# A nanobody against the prophage regulator AlpA

A tyrosine in a loop between helices is the only aromatic residue at this site on the prophage CP4-57 regulatory protein (AlpA) of Vibrionaceae. Around it lie small, acidic, amide and aliphatic side chains. All structures and binding outcomes here are computed, not measured.

Target: MFLSSPQSSLLRSAQAASVLGVSKATLYKHIQMGILPASIKMGPGSVAWLESELDAVISARIAGYSESDIKELVSQITAQRKLSFKEAK

Starting nanobody: DVQLVESGGGLVQPGGSLRLSCAASESNFGLSIMAWYRQGPGEQRELVAVITSNGKALYADSVKGRFTISRDNAKNMVYLLMSNLRPEDTAVYYCNRLGEKPWGQGTQVTVSS

Numbering runs sequentially along each chain and follows no antibody scheme. Every edit is to the binder, and each mutant is built on and compared with the reference, the best design so far.

## Along the target's Glu72 to Gln80 helix

Problem: Leu58, in CDR2, packs against target Glu72 and Leu73. Is Leu58→Val predicted to hold the target more firmly?

Solution: No, less firmly, and the model finds no reliable pose. Valine is still hydrophobic, but probably too short to cover the same surface.

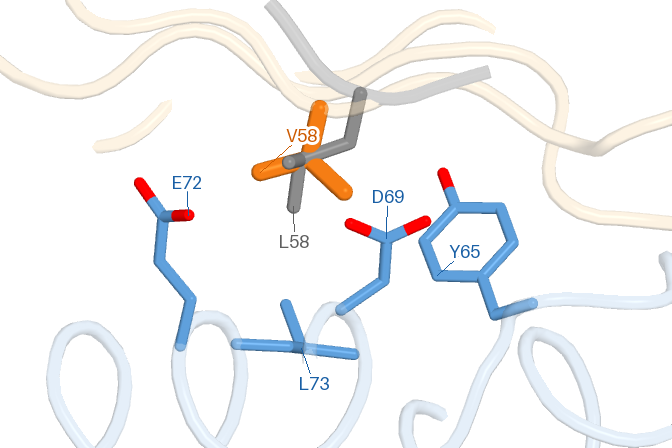
Leu58→Val near target Glu72 and Leu73, with the old side chain gray, the new one orange and target residues blue. Each close-up shows one of several predicted models, with close polar atoms joined by dashes; the text goes by what most predictions agree on, which may be fewer bonds.

Problem: Ile33, in CDR1, rests on target Gln76, Ile77 and Gln80, with a backbone hydrogen bond to Gln80. Does Ile33→Tyr + Leu58→Ser, which also replaces the leucine on target Leu73, gain predicted affinity?

Solution: No, predicted affinity falls, and the placement is uncertain. Tyrosine may crowd the helix and serine may leave a gap; either could be responsible.

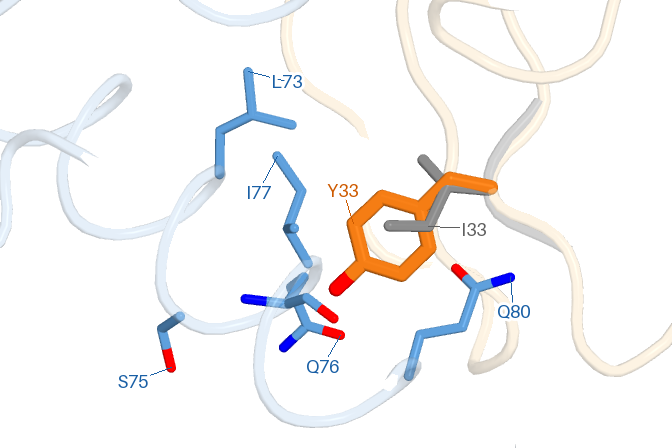
Ile33→Tyr with target Gln76, Ile77 and Gln80.

Problem: Is Ile33→Lys alone, at that same contact with target Gln76, Ile77 and Gln80, a predicted improvement?

Solution: No, a step backward, with no dependable pose. A flexible, charged chain is probably a poor substitute for compact hydrophobic packing against target Ile77.

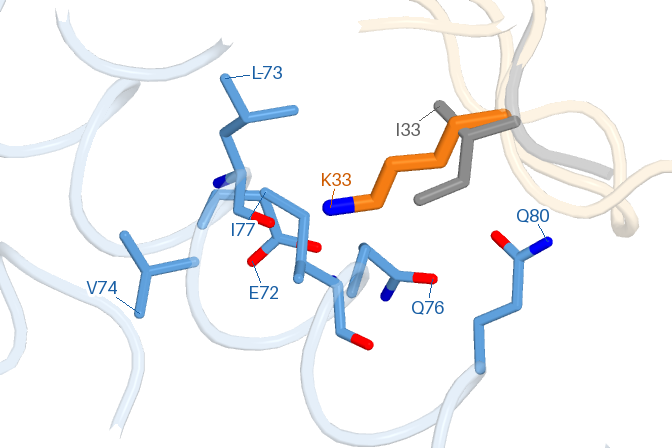
Ile33→Lys with target Leu73, Gln76, Ile77 and Gln80.

Problem: Binder Lys56 forms a salt bridge with target Glu72, and Leu98, in CDR3, sits against target Ala56, Leu73 and Ile77. Is Lys56→Ile + Leu98→Ser worth synthesizing for tighter binding?

Solution: No, it is predicted to bind worse and has no clear pose. The pair removes both a complementary charge and a hydrophobic side chain, and their costs cannot be separated.

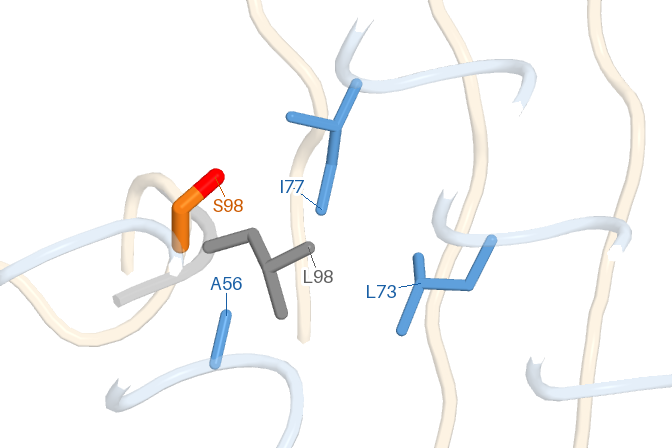
Leu98→Ser with target Ala56, Leu73 and Ile77.

Problem: Asn54, in CDR2, grazes target Gln76, while Leu58 lies on target Glu72 and Leu73. Is Asn54→Phe + Leu58→Lys predicted to help, hurt or be neutral?

Solution: It hurts, and no convincing complex emerges. Lysine might seem suited to the nearby acids, but its charge may sit badly on target Leu73. The phenylalanine could also contribute. The starting design remains the reference.

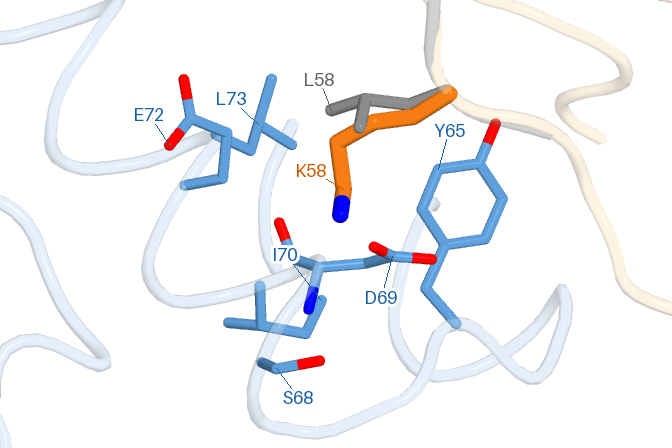
Leu58→Lys with target Asp69, Glu72 and Leu73.

## CDR3 and the rim of the interface

Problem: Gly99, in CDR3, only brushes target Ser52 and Ala56. With Gly99→Pro, does predicted binding go down?

Solution: No, it rises greatly, and this mutant becomes the reference. Pro99 packs against target Ser52 and Glu53. Elsewhere, the backbones of binder Leu47 and Ala49 gain hydrogen bonds to target Tyr65, and binder Val50 packs against it. Binder Leu58 leaves target Glu72 and Leu73, and binder Lys64 loses its salt bridge to target Asp69. Proline restricts the backbone, so it may hold CDR3 in a shape that seats the whole nanobody better.

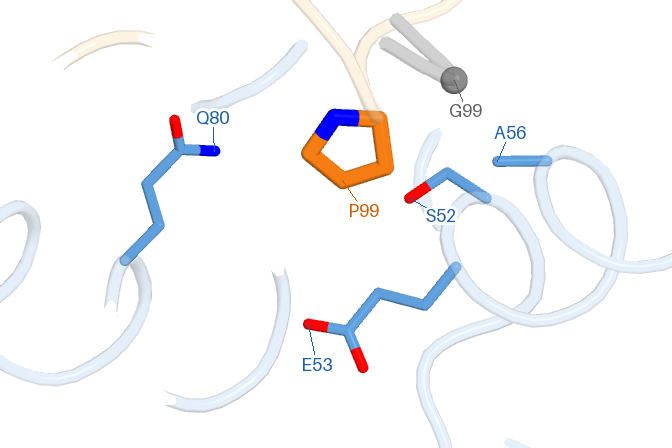
Gly99→Pro with target Ser52, Glu53 and Ala56.

Problem: Ser32, in CDR1, lightly touches target Gln80, and Asn54 now has no steady partner. Is Ser32→Gly + Asn54→Asp predicted to grip more firmly?

Solution: Yes, more firmly, and both edits join the reference. Gly32 still just reaches target Gln80, Asp54 sits near the like charge of target Glu72, and binder Ser53 loses a hydrogen bond to target Gln76. These contacts do not explain the gain, and neither edit can take sole credit.

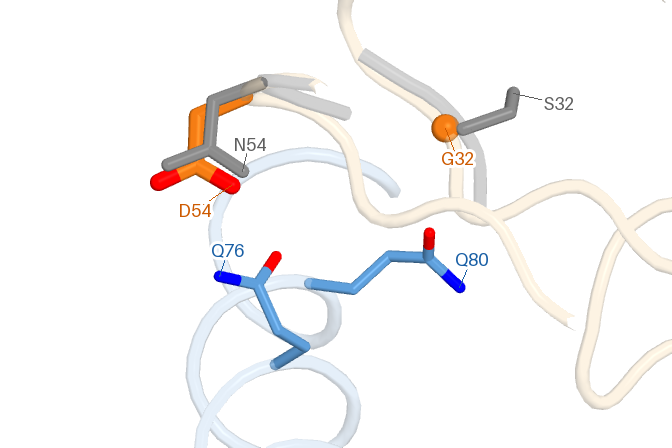
Ser32→Gly + Asn54→Asp with target Gln76 and Gln80.

Problem: Pro99 rests against target Ser52 and Glu53. Does Pro99→Ala raise predicted affinity?

Solution: No, it lowers it sharply. Ala99 packs on target Glu53 and makes a backbone hydrogen bond to Ser52, but the pose shifts. Binder Val50 and Leu98 gain packing on target Leu73 and Ile77 respectively, while binder Leu47 and Ala49 lose their hydrogen bonds to target Tyr65. This supports the idea that proline's rigidity matters beyond its own contacts.

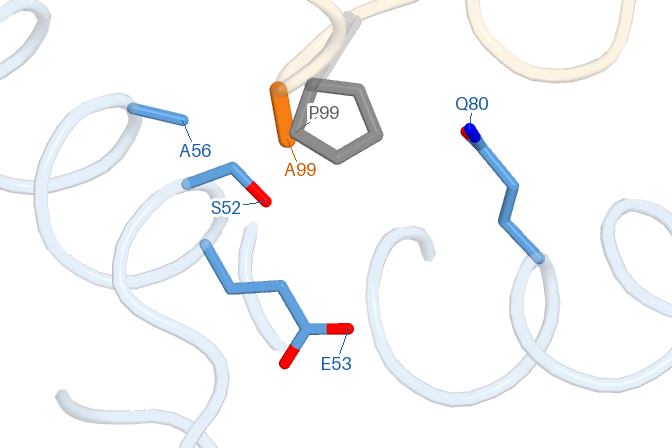
Pro99→Ala with target Ser52, Glu53 and Ala56.

Problem: Leu31, in CDR1, skims target Gln80 and Leu83. Is Leu31→Ile + Pro99→Phe, which also replaces the proline on target Ser52 and Glu53, a predicted improvement?

Solution: No, a large step backward. Ile31 grazes target Leu83 and Glu87, and Phe99 packs on target Ser52 and Gln80. Binder Leu98 loses a backbone hydrogen bond to target Gln80, and binder Lys101 its salt bridge to target Asp55. Losing proline probably disturbs CDR3, though Ile31 may share the blame.

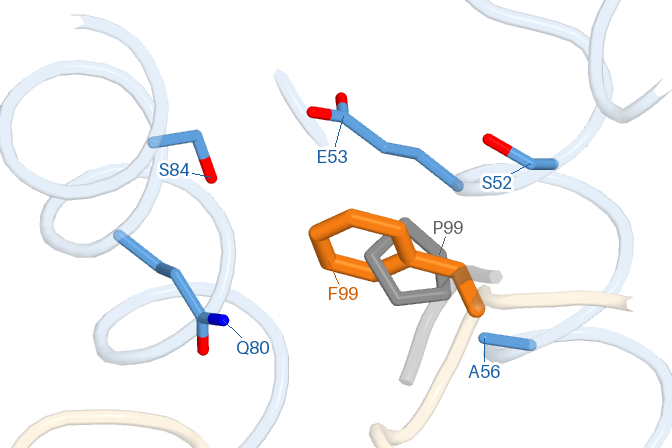
Pro99→Phe with target Ser52, Glu53 and Gln80.

## CDR2 beside the target's Tyr65

Problem: Tyr59, in CDR2, makes only glancing contact with target Tyr65 and Asp69. Is Tyr59→Lys worth making for tighter binding?

Solution: No, it is predicted to bind far worse. Lys59 just reaches target Tyr65, and binder Leu47 loses its backbone hydrogen bond to that residue. The aromatic ring may support the binder's own surface here.

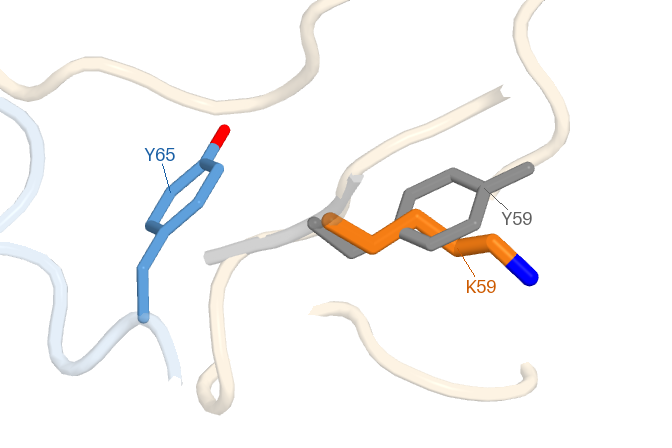
Tyr59→Lys with target Tyr65.

Problem: How does Tyr59→Asp, at the same light contact with target Tyr65 and Asp69, rate in the prediction: helpful, harmful or neutral?

Solution: Very harmful. Asp59 grazes target Tyr65, the pose moves, and binder Leu47 and Ala49 both lose their hydrogen bonds to it. Since either charge fares badly, loss of the tyrosine is the likelier cause.

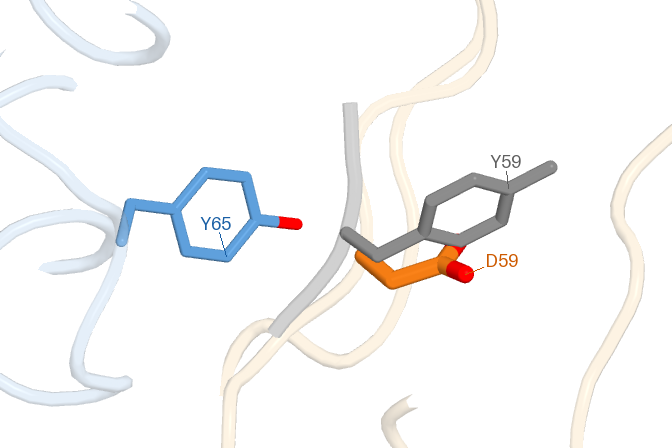
Tyr59→Asp with target Tyr65.

Problem: Leu58 now packs against target Tyr65 and Asp69, which Tyr59 only brushes. With Leu58→Met + Tyr59→Trp, does predicted binding drop?

Solution: Yes, steeply, leaving no trustworthy pose. The edits preserve hydrophobic and aromatic character, so shape may matter at one or both positions.

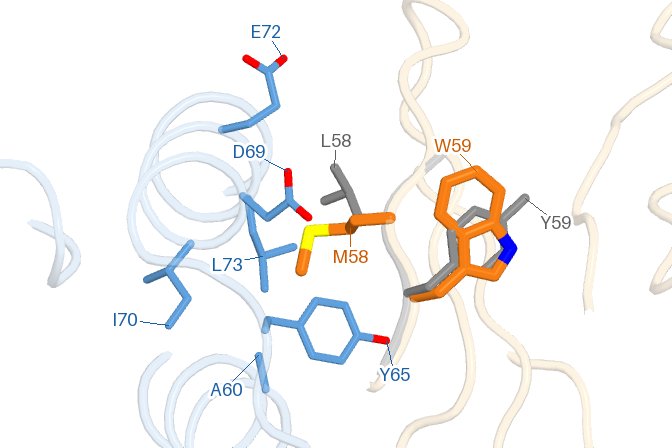
Leu58→Met + Tyr59→Trp with target Tyr65, Asp69 and Leu73.

Problem: Ser53, in CDR2, lightly touches target Gln76, and Leu58 lies on target Tyr65 and Asp69. Is Ser53→Val + Leu58→Glu expected to bind more firmly?

Solution: No, much less firmly, and the binder cannot be placed with confidence. Glutamate may be repelled by target Asp69 and Glu72, although the valine's effect is not isolated.

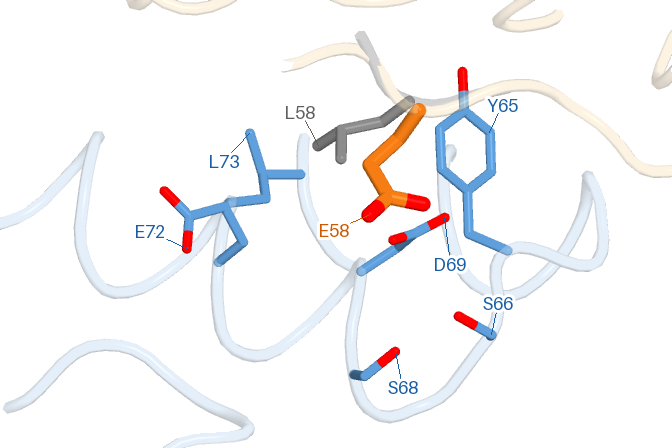
Leu58→Glu with target Tyr65, Asp69 and Glu72.

## CDR1 and neighboring CDR2

Problem: Ile33 still rests on target Gln76, Ile77 and Gln80. Does Ile33→Gly gain predicted affinity?

Solution: No, it loses a great deal, with no settled pose. Glycine keeps the backbone groups that can hydrogen-bond to target Gln80, so isoleucine's packing, or the shape it gives the backbone, probably matters.

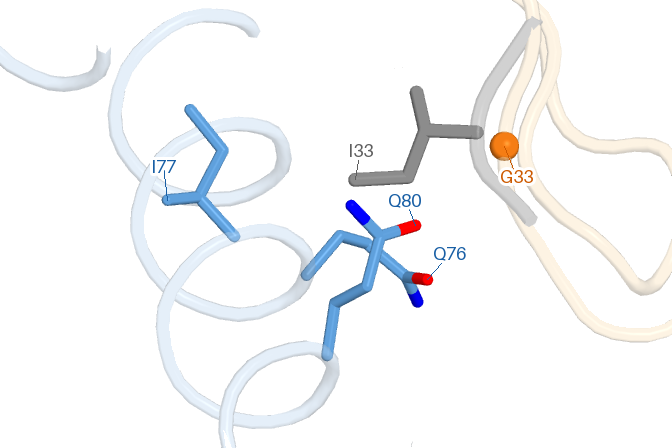
Ile33→Gly with target Gln76, Ile77 and Gln80.

Problem: Is Leu58→Ser alone, at the contact with target Tyr65 and Asp69, a predicted improvement?

Solution: No, a major setback, and the model gives no reliable complex. As with valine, a shorter side chain probably leaves the space against the target unfilled.

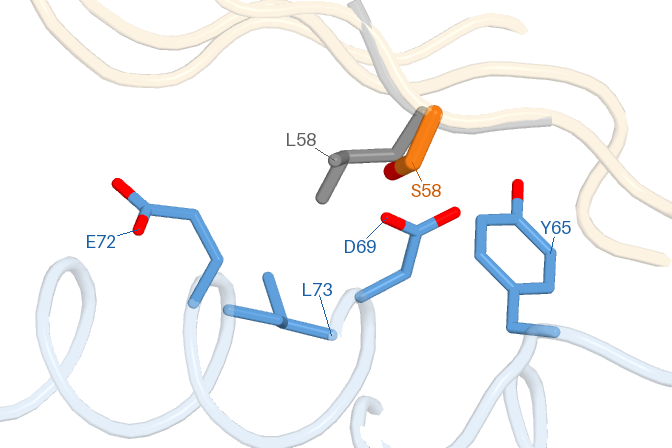
Leu58→Ser with target Tyr65, Asp69 and Leu73.

Problem: Gly30, in CDR1, has no steady contact with the target. Is Gly30→Arg worth synthesizing for tighter binding?

Solution: Yes, it is predicted to bind better and becomes the reference. Arg30 only grazes target Leu83 and shows no salt bridge, so the contacts leave the gain largely unexplained.

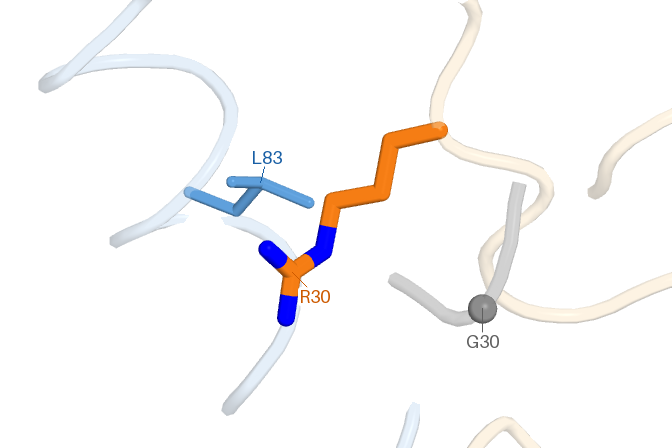
Gly30→Arg with target Leu83.

## The whole interface

The best design carries Gly30→Arg + Ser32→Gly + Asn54→Asp + Gly99→Pro. It is predicted to bind far better than the start, with a confidently modelled interface.

Final nanobody: DVQLVESGGGLVQPGGSLRLSCAASESNFRLGIMAWYRQGPGEQRELVAVITSDGKALYADSVKGRFTISRDNAKNMVYLLMSNLRPEDTAVYYCNRLPEKPWGQGTQVTVSS

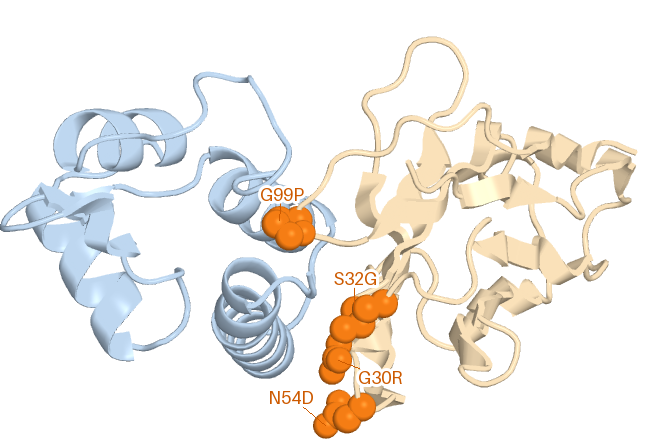
The final complex, with the target pale blue, the binder pale orange and side chains that differ from the start as orange spheres.

The predictions favor a binder that surrounds target Tyr65, with backbone hydrogen bonds from framework residues 47 to 49 and packing from Leu47, Val50, Leu58 and Ala60. They favor Ile33 against target Gln76, Ile77 and Gln80, and Leu58 reaching target Asp69 and Leu73 as well. In CDR3, they favor a rigid Pro99 against target Ser52 and Glu53, in a loop whose Leu98 backbone bonds to target Gln80 and whose Lys101 pairs with target Asp55.

They disfavor shrinking or charging binder positions 33 and 58, replacing Pro99, and swapping Tyr59 for a charged residue, despite its slight contact. The other gains come at lightly engaged binder positions, Arg30 and the Gly32 and Asp54 pair, where the chemical reason remains uncertain.